# An antibody Fv against a TusA family sulfurtransferase

The target is a sulfurtransferase TusA family protein from Caulobacteraceae.

Target sequence: MAEITIDARGHRCPVPTLRLRRAMQEAEPGDILILHASDPMARIDVPHFLSDLPADLASVETAENGDLSFRIILTGRLR

Starting heavy chain (HC) and light chain (LC), each numbered sequentially: VH: EVQLLESGGGLVQPGGSLRLSCAASGFTFSSYAMNWVRQAPGKGLEWVSSIYSGGSLIYYADSVKGRFTISRDNSKNTLYLQMNSLRAEDTAVYYCAGSKNDLYIEVWGQGTTVTVSS VL: DIQMTQSPSSLSASVGDRVTITCRSSQRIYKLLNWYQQKPGKAPKLLIFVASNLQSGVPSRFRGSGSETDFTLTISGLQPEDSATYYCQQALTYTSTFGGGTKVEIK

Structure prediction before any mutation:
Amino acid sequence: MAEITIDARGHRCPVPTLRLRRAMQEAEPGDILILHASDPMARIDVPHFLSDLPADLASVETAENGDLSFRIILTGRLR
Amino acid sequence: EVQLLESGGGLVQPGGSLRLSCAASGFTFSSYAMNWVRQAPGKGLEWVSSIYSGGSLIYYADSVKGRFTISRDNSKNTLYLQMNSLRAEDTAVYYCAGSKNDLYIEVWGQGTTVTVSS
Amino acid sequence: DIQMTQSPSSLSASVGDRVTITCRSSQRIYKLLNWYQQKPGKAPKLLIFVASNLQSGVPSRFRGSGSETDFTLTISGLQPEDSATYYCQQALTYTSTFGGGTKVEIK
């Protein structure tokens, strides 16, 4: 099990989910992906992106400046 | 032991004001998002307001906007709710609640009762 | 704002029964729905988070399922201590909302 950090702060939609997708393609089931985003739309876009994928959204943390941190657990291989 | 302890409830006339406090212990308060959730007698849960860890990211239910002010003092591990222009429909048990994870509420207090009546 | 509709508003069942409580959202919330249990005179307690994840210490007879707009909480083998009111809560938006509650009583 690995933890993979994806930093997409300073970028707007669709960059956060595009970078997340790329990291997920290289990850193994059981890996943890930590996505950092500053675009407030990521709070909607990330759950939407994950809804049809073998991944669980384990946590969302909001920093004082509004930055978001998503903890995502990959539960299967992407096709 | 993780604990949230509300205080400041009481009987107040319509149009009056109250300030609720919630003392936190047993966890790192400054890393938690905090909430007020209320429950009118015999009714369901109603989210009232949230304040994020640093104190500047704040949200209110429409029913309380402009009348209630949420705040926190991280140096005192305390959450506050200033309630102004109180109405009979604000009568409820007010729960202090919080979590580090935005997706759900982990910790609840036992509540403090606010009664607004003539 | 996202409205949450629970049904039924109350139910009465026997020990050992399977009971199902439903929650419907007014718009897509993906899997971002939680279930809380509240016993009389007590604060609510988290049972299930993100549609189907059982909180630590919660008995395995509780199960959550669903996504998008339609969600269920199922209690398989109802026990006397499960007499309580159950609330769903959407967690998609910062202006979170609860369902109206479902009171479960033991016959």
């Amino acid at each position: 099990m690995a933890e993979i950090t994806i930093d997409a702060r300073g970028h707007r939609c669709p960059v956060p989910t595009l970078r997340l997708r790329r990291a997920m393609q290289e990850a193994e089931p059981g890996d943890i992906l930590i996505l950092h985003a500053s675009d407030p739309m990521a709070r909607i876009d990330v759950p939407h992106f994950l809804s049809d994928l073998p991944a669980d959204l384990a946590s969302v943390e909001t920093a004082e400046n509004g930055d978001l941190s998503f903890r995502i657990i990959l539960t299967g291989r992407l096709r | 032991e993780v604990q949230l302890l509300e205080s400041g409830g009481g009987l107040v006339q319509p149009g009056g004001s109250l300030r609720l406090s919630c003392a936190a212990s047993g966890f790192t308060f400054s890393s938690y998002a905090m909430n007020w959730v209320r429950q009118a007698p015999g009714k369901g849960l109603e989210w009232v307001s949230s304040i994020y860890s640093g104190g500047s990211l704040i949200y209110y239910a429409d029913s309380v906007k402009g009348r209630f002010t949420i705040s926190r003092d991280n140096s005192k591990n305390t959450l506050y709710l200033q309630m102004n222009s109180l109405r009979a429909e604000d009568t409820a048990v007010y729960y202090c609640a919080g979590s580090k994870n935005d997706l759900y509420i982990e910790v609840w207090g036992q509540g403090t009762t606010v009664t607004v009546s003539s | 704002d996202i409205q949450m509709t629970q049904s039924p508003s109350s139910l009465s069942a026997s020990v050992g029964d399977r009971v199902t409580i439903t929650c419907r959202s007014s718009q897509r919330i993906y899997k971002l729905l939680n279930w809380y249990q509240q016993k009389p005179g007590k604060a609510p307690k988290l049972l299930i988070f993100v549609a189907s994840n059982l909180q630590s210490g919660v008995p395995s007879r509780f199960r959550g399922s669903g996504s998008e707009t339609d969600f269920t909480l199922t209690i398989s083998g109802l026990q006397p201590e499960d007499s309580a009111t159950y609330y769903c809560q959407q967690a998609l938006t910062y202006t979170s909302t609860f369902g109206g509650g479902t009171k479960v009583e033991i016959k």

Every structure and binding outcome here is a computational estimate, and none has been measured.

## CDR-H3 and the target strand

Can HC D102->E out-bind the starting design, our first parent? No, it is predicted to fall far short. HC D102 forms a salt bridge with R43 on a target helix. It also packs against V60 on a target strand, shares a backbone hydrogen bond with it, and hydrogen-bonds to T62. Glutamate keeps the charge but reaches one carbon farther, and the variant has no reliable modelled pose. In this parent, the extra length may be hard to reconcile with so many partners.

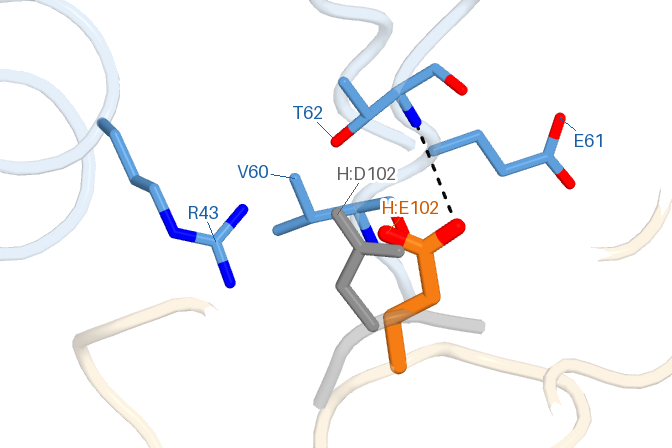
HC D102->E is shown with target R43, V60, E61 and T62, with the old side chain in gray, the new one in orange and target residues in blue. The close-ups each come from a single predicted structure, whose polar contacts are dashed; only those that persist from model to model count as bonds in the text.

Does HC L103->Y improve recognition of the target? No, predicted recognition worsens sharply. HC L103 rests on target L57, S59 and V60, a largely nonpolar stretch of the strand that suits leucine. With tyrosine, no convincing complex emerges. A rigid ring tipped with a hydroxyl may be the wrong shape for this surface.

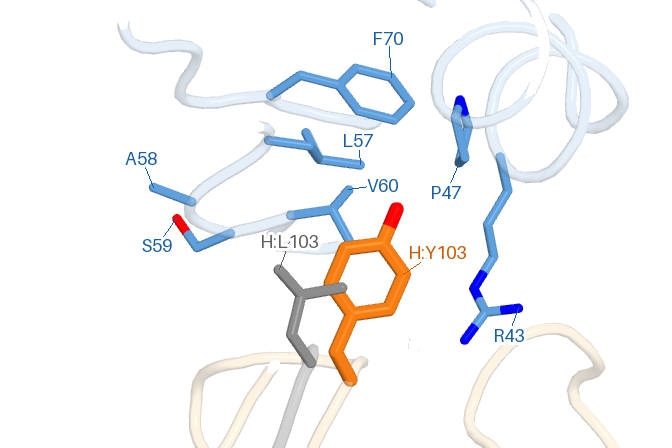
HC L103->Y is shown with target R43, P47, L57, A58, S59, V60 and F70.

## CDR-L2, CDR-H2 and the flanks of CDR-H3

After LC V50->A, does the binder hold the target more or less avidly? Apparently neither, as computed binding is about the same. LC V50, in CDR-L2, only grazes target L57, and alanine does likewise. Trimming a side chain that contributes so little seems to cost little, and the parent stays.

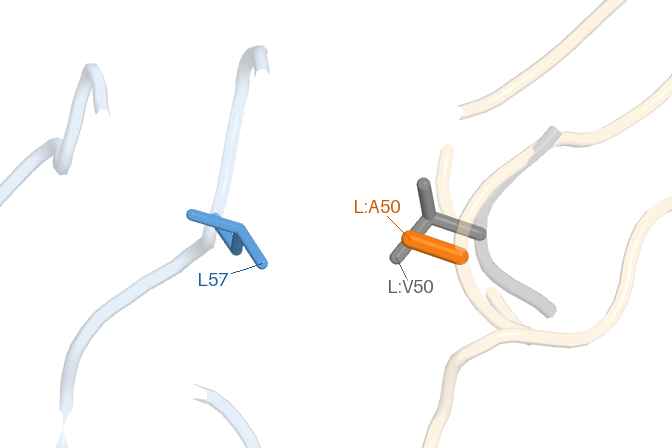
LC V50->A is shown with target L57.

Would you expect HC K100->Y to help the binder engage the target? No, it is predicted to hinder engagement. HC K100, in CDR-H3, packs against target E61, placing a flexible, positive side chain beside an acid. Tyrosine gives up that charge, and the variant cannot be placed on the target with confidence. The loss of electrostatic complementarity is a plausible cause.

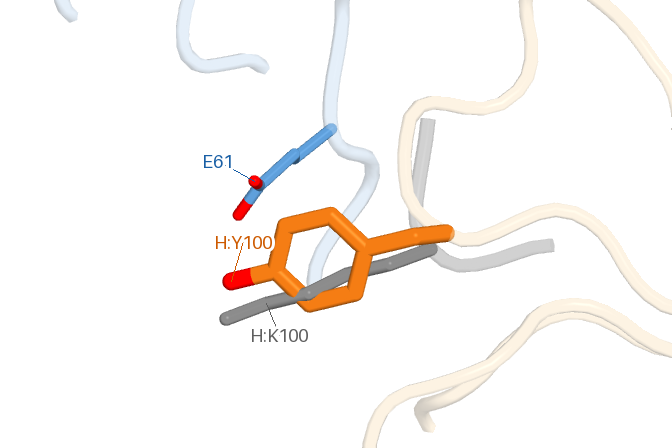
HC K100->Y is shown with target E61, the variant laid onto the parent's pose.

Can HC S56->Y out-bind the parent? No, the prediction is roughly a tie. HC S56, in CDR-H2, makes backbone and side-chain hydrogen bonds with E64 in a target loop. Tyrosine packs against E64 instead. One kind of contact appears to compensate for the other, and serine is kept.

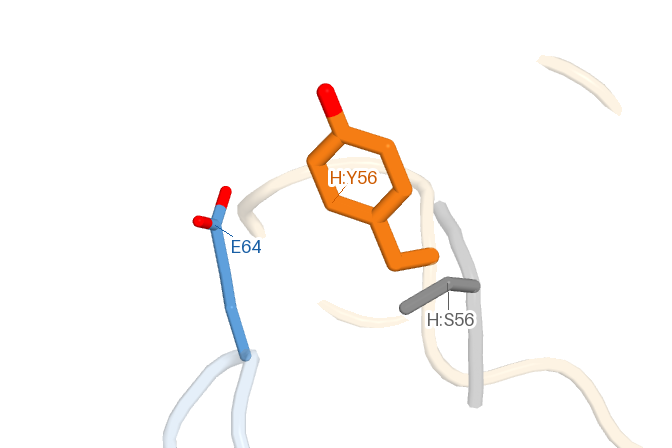
HC S56->Y is shown with target E64.

Does HC Y104->K give better recognition of the target? Yes, predicted recognition improves greatly, and this variant becomes the parent. Neither tyrosine nor lysine makes a lasting target contact from this CDR-H3 position. The visible difference lies nearby, where HC K100 now forms a salt bridge with target E61. The replacement may alter how the loop sits, or its charge may suit the acidic residues along the strand. Either way, the effect seems indirect.

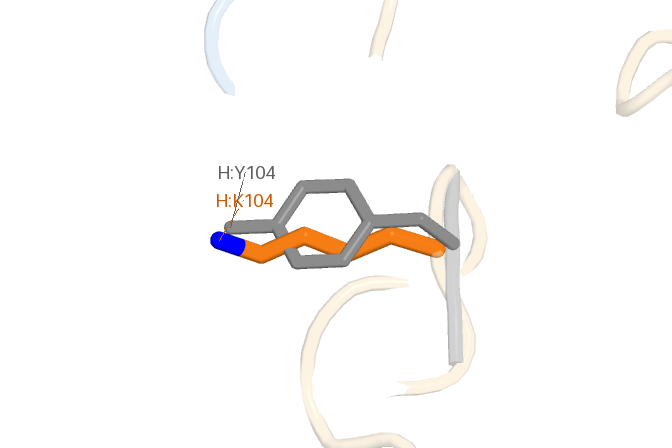
HC Y104->K is shown, with no target residue close enough to be drawn.

## CDR-L1 and the other loops

With LC L32->Q, is the target bound more or less avidly? Far less avidly, the prediction suggests. LC L32, in CDR-L1, packs against P47 on the target helix. Glutamine is comparable in size but puts a polar amide beside the nonpolar proline ring, and no dependable pose is found. An amide partly buried without hydrogen-bond partners could account for the loss.

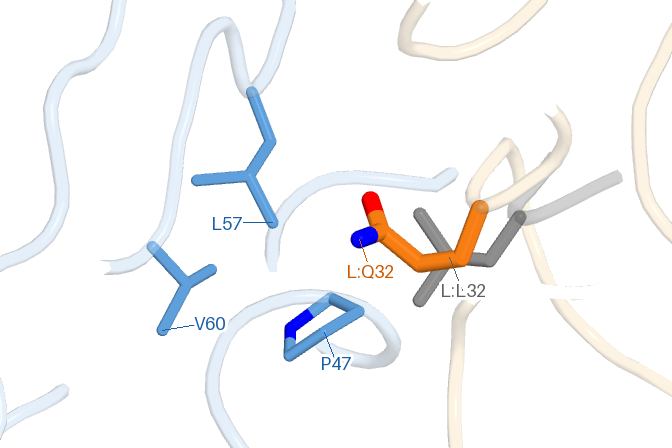
LC L32->Q is shown with target P47, L57 and V60.

Would you expect HC S53->L / HC D102->E / LC I29->V / LC T95->V to help engagement? Yes, the combination is predicted to help, and all four replacements pass into the new parent. In CDR-H2, HC S53 only brushes target E64, whereas the larger leucine packs against T62, A63 and E64. HC E102 retains the salt bridge to R43, the bond and packing with V60, and the hydrogen bond to T62. It adds packing against E61 and T62 and a hydrogen bond to the T62 backbone.

LC positions 29 and 95 have no steady contact with the target before or after, although LC L92 gains packing against target P47. No single replacement can take the credit. Recall that HC D102->E alone fares very badly in the starting design. Here it has HC K104 and three other changes for company, so its effect evidently depends on its surroundings.

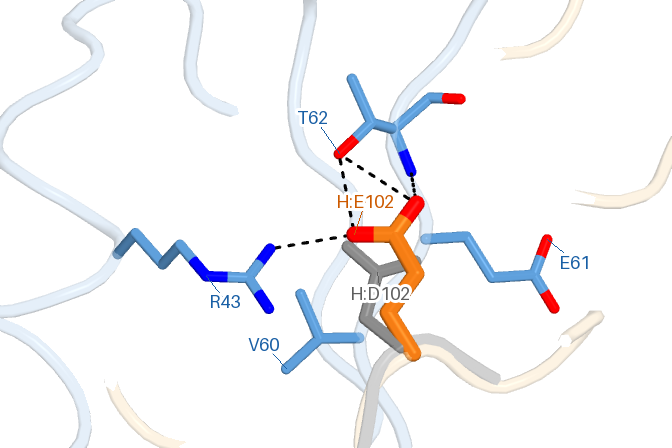
HC D102->E is shown with target R43, V60, E61 and T62.

Can LC L32->A out-bind this parent? Yes, it is predicted to, and alanine is carried forward. Leucine's packing against target P47 disappears, and alanine makes no steady contact in its place, so the contacts do not explain the gain. Perhaps a smaller side chain lets its neighbors settle against the helix. This step also suggests that glutamine's trouble lies in what it introduces, since the leucine contact itself is dispensable, at least in this parent.

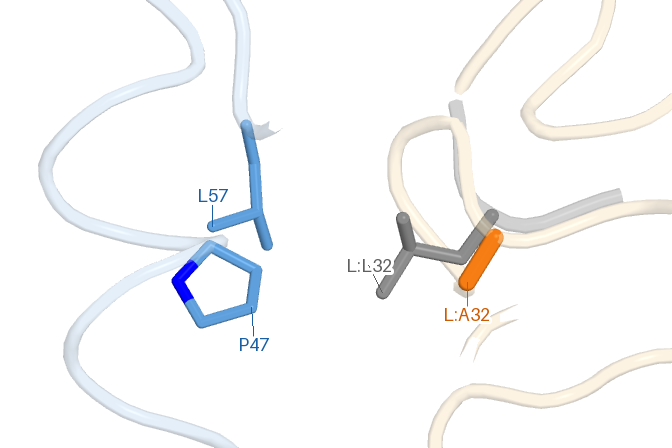
LC L32->A is shown with target P47 and L57.

## CDR-H3 and CDR-H2 along the strand

Does HC L103->I confer improved recognition? No, computed recognition is much worse. Leucine still lies against target L57, S59 and V60, while the isoleucine variant yields no trustworthy pose. The two residues have the same size and similar hydrophobicity, but isoleucine branches closer to the backbone. Shape therefore seems to matter here, through either the packing or the conformation of the loop.

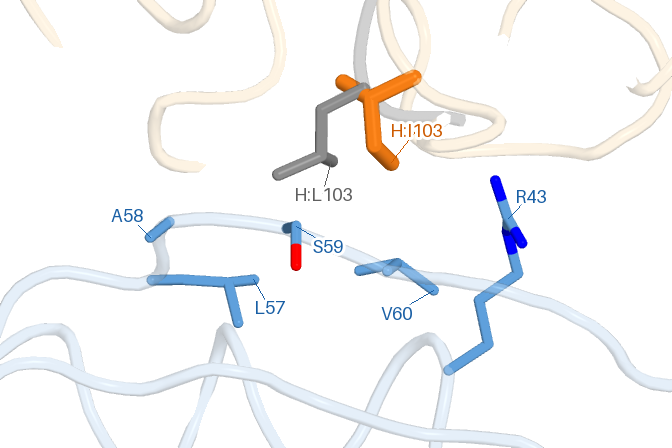
HC L103->I is shown with target R43, L57, A58, S59 and V60, the variant laid onto the parent's pose.

After HC E102->Y, does the binder hold on more or less avidly? Much less avidly, by prediction. Glutamate links target R43 on the helix with V60, E61 and T62 on the strand. Tyrosine cannot form the salt bridge and brings a bulky ring into that network, and the model settles on no clear binding mode. Both residues that support a well-defined complex here are acids, which points to the carboxylate as the important feature.

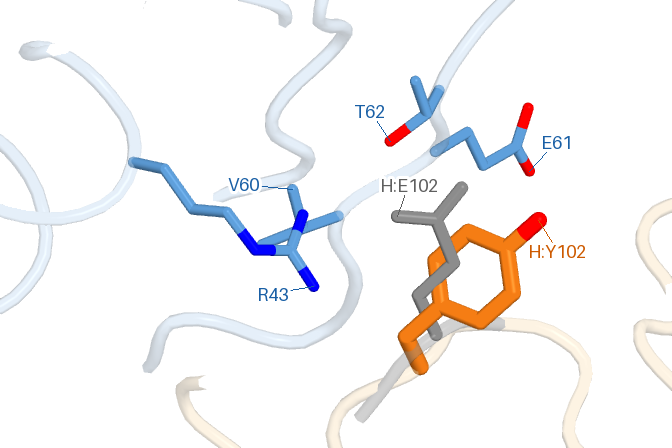
HC E102->Y is shown with target R43, V60, E61 and T62.

Would you expect HC Y52->N / HC L57->G / HC E102->Y / LC T93->L to aid engagement? No, the set is predicted to hinder it severely. The binder adopts a different pose. HC Y102 now packs against target L57 and hydrogen-bonds to the backbone of target L57 and A58, in place of glutamate's network around R43 and T62.

HC Y52 packs against target T62 in the parent, but asparagine merely skims A58. The faint contacts of HC L57 with target T62, and of LC T93 with target R43 and I44, vanish. Because HC E102->Y is very damaging alone, it is a likely contributor. The other three replacements do not rescue it, and their separate effects are unknown.

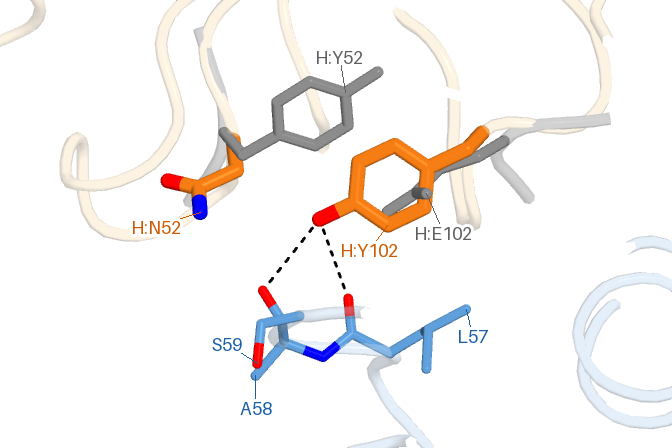
HC E102->Y and HC Y52->N are shown with target L57, A58 and S59, the parent laid onto the variant's pose.

Can HC L103->Y out-bind the parent as it now stands? No, it again falls far short in the prediction. Leucine's packing on target L57, S59 and V60 gives way to a complex with no well-defined pose. Unlike glutamate at HC position 102, this replacement fares no better among the accumulated changes.

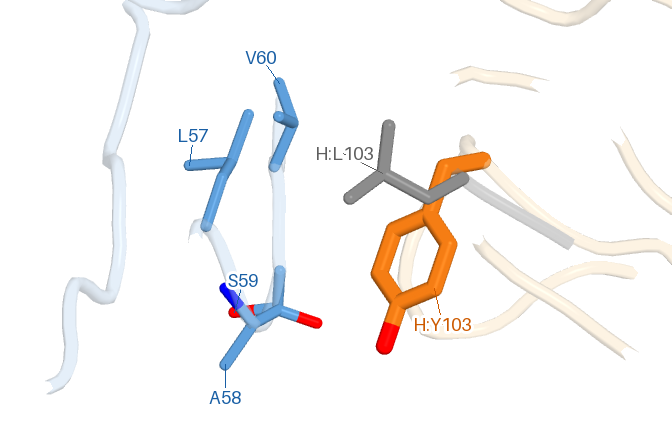
HC L103->Y is shown with target L57, A58, S59 and V60, the variant laid onto the parent's pose.

Does HC L103->F improve recognition? No, predicted recognition drops steeply. Phenylalanine packs against the same target residues as leucine, L57, S59 and V60, so the contacts alone do not account for the drop. Tyrosine's hydroxyl cannot be the whole problem at this position. Together with isoleucine, the two aromatic variants suggest that the site favors leucine's particular shape.

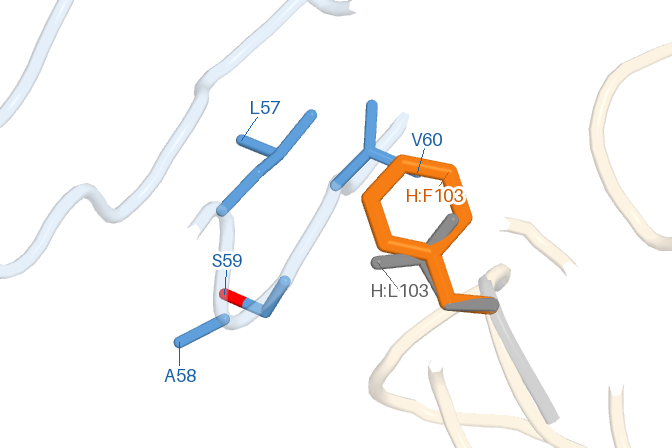
HC L103->F is shown with target L57, A58, S59 and V60.

Following HC N101->T, is the target bound more or less avidly? Far less avidly, according to the model. HC N101 hydrogen-bonds to the backbone of target A58 and V60 and packs against S59. The threonine variant has no credible pose. An asparagine amide can both donate and accept hydrogen bonds along a strand, and the shorter, branched threonine probably cannot reproduce that geometry.

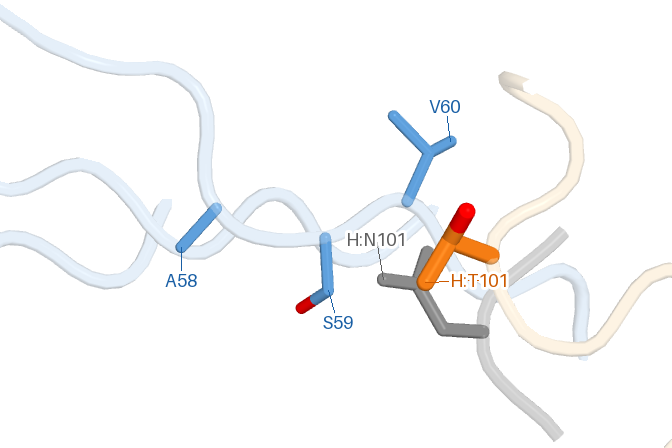
HC N101->T is shown with target A58, S59 and V60.

## The interface as a whole

The best design overall carries HC S53->L / HC D102->E / HC Y104->K / LC I29->V / LC L32->A / LC T95->V. It is predicted to bind far better than the starting design, with a confidently modelled interface.

Its sequence is: VH: EVQLLESGGGLVQPGGSLRLSCAASGFTFSSYAMNWVRQAPGKGLEWVSSIYLGGSLIYYADSVKGRFTISRDNSKNTLYLQMNSLRAEDTAVYYCAGSKNELKIEVWGQGTTVTVSS VL: DIQMTQSPSSLSASVGDRVTITCRSSQRVYKALNWYQQKPGKAPKLLIFVASNLQSGVPSRFRGSGSETDFTLTISGLQPEDSATYYCQQALTYVSTFGGGTKVEIK

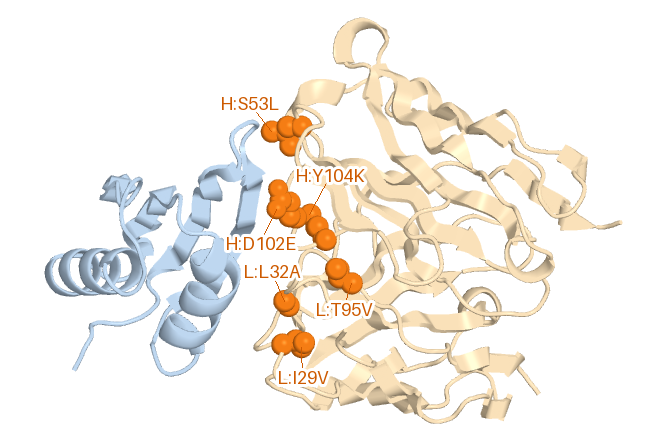
The whole final complex is shown with the target in pale blue, the binder in pale orange and the side chains that differ from the start as orange spheres.

What does this target want from a binder? The predictions favor a closely fitted CDR-H3 along the target strand. That means lysine at HC 100 for target E61, asparagine at HC 101 for the backbone of A58 and V60, and leucine at HC 103 for L57, S59 and V60. HC 102 needs an acid that reaches both R43 and T62, with the suitable length depending on the surrounding residues. Lysine is favored over tyrosine at HC 104, even without a direct contact.

In the final model, HC Y52 and L53 add packing against target T62 and A63. On the helix, LC Y30 covers P47, H48 and S51 and hydrogen-bonds to H48. LC A91 and L92 make backbone hydrogen bonds to R43, L92 packs against I44 and P47, and LC Y94 links R43 with T62. These contacts have not been tested one by one.

The predictions favor a small alanine at LC 32 and tolerate the changes tried at LC 50 and HC 56. They argue against glutamine at LC 32, tyrosine at HC 100 or 102, threonine at HC 101, and either isoleucine or an aromatic ring at HC 103.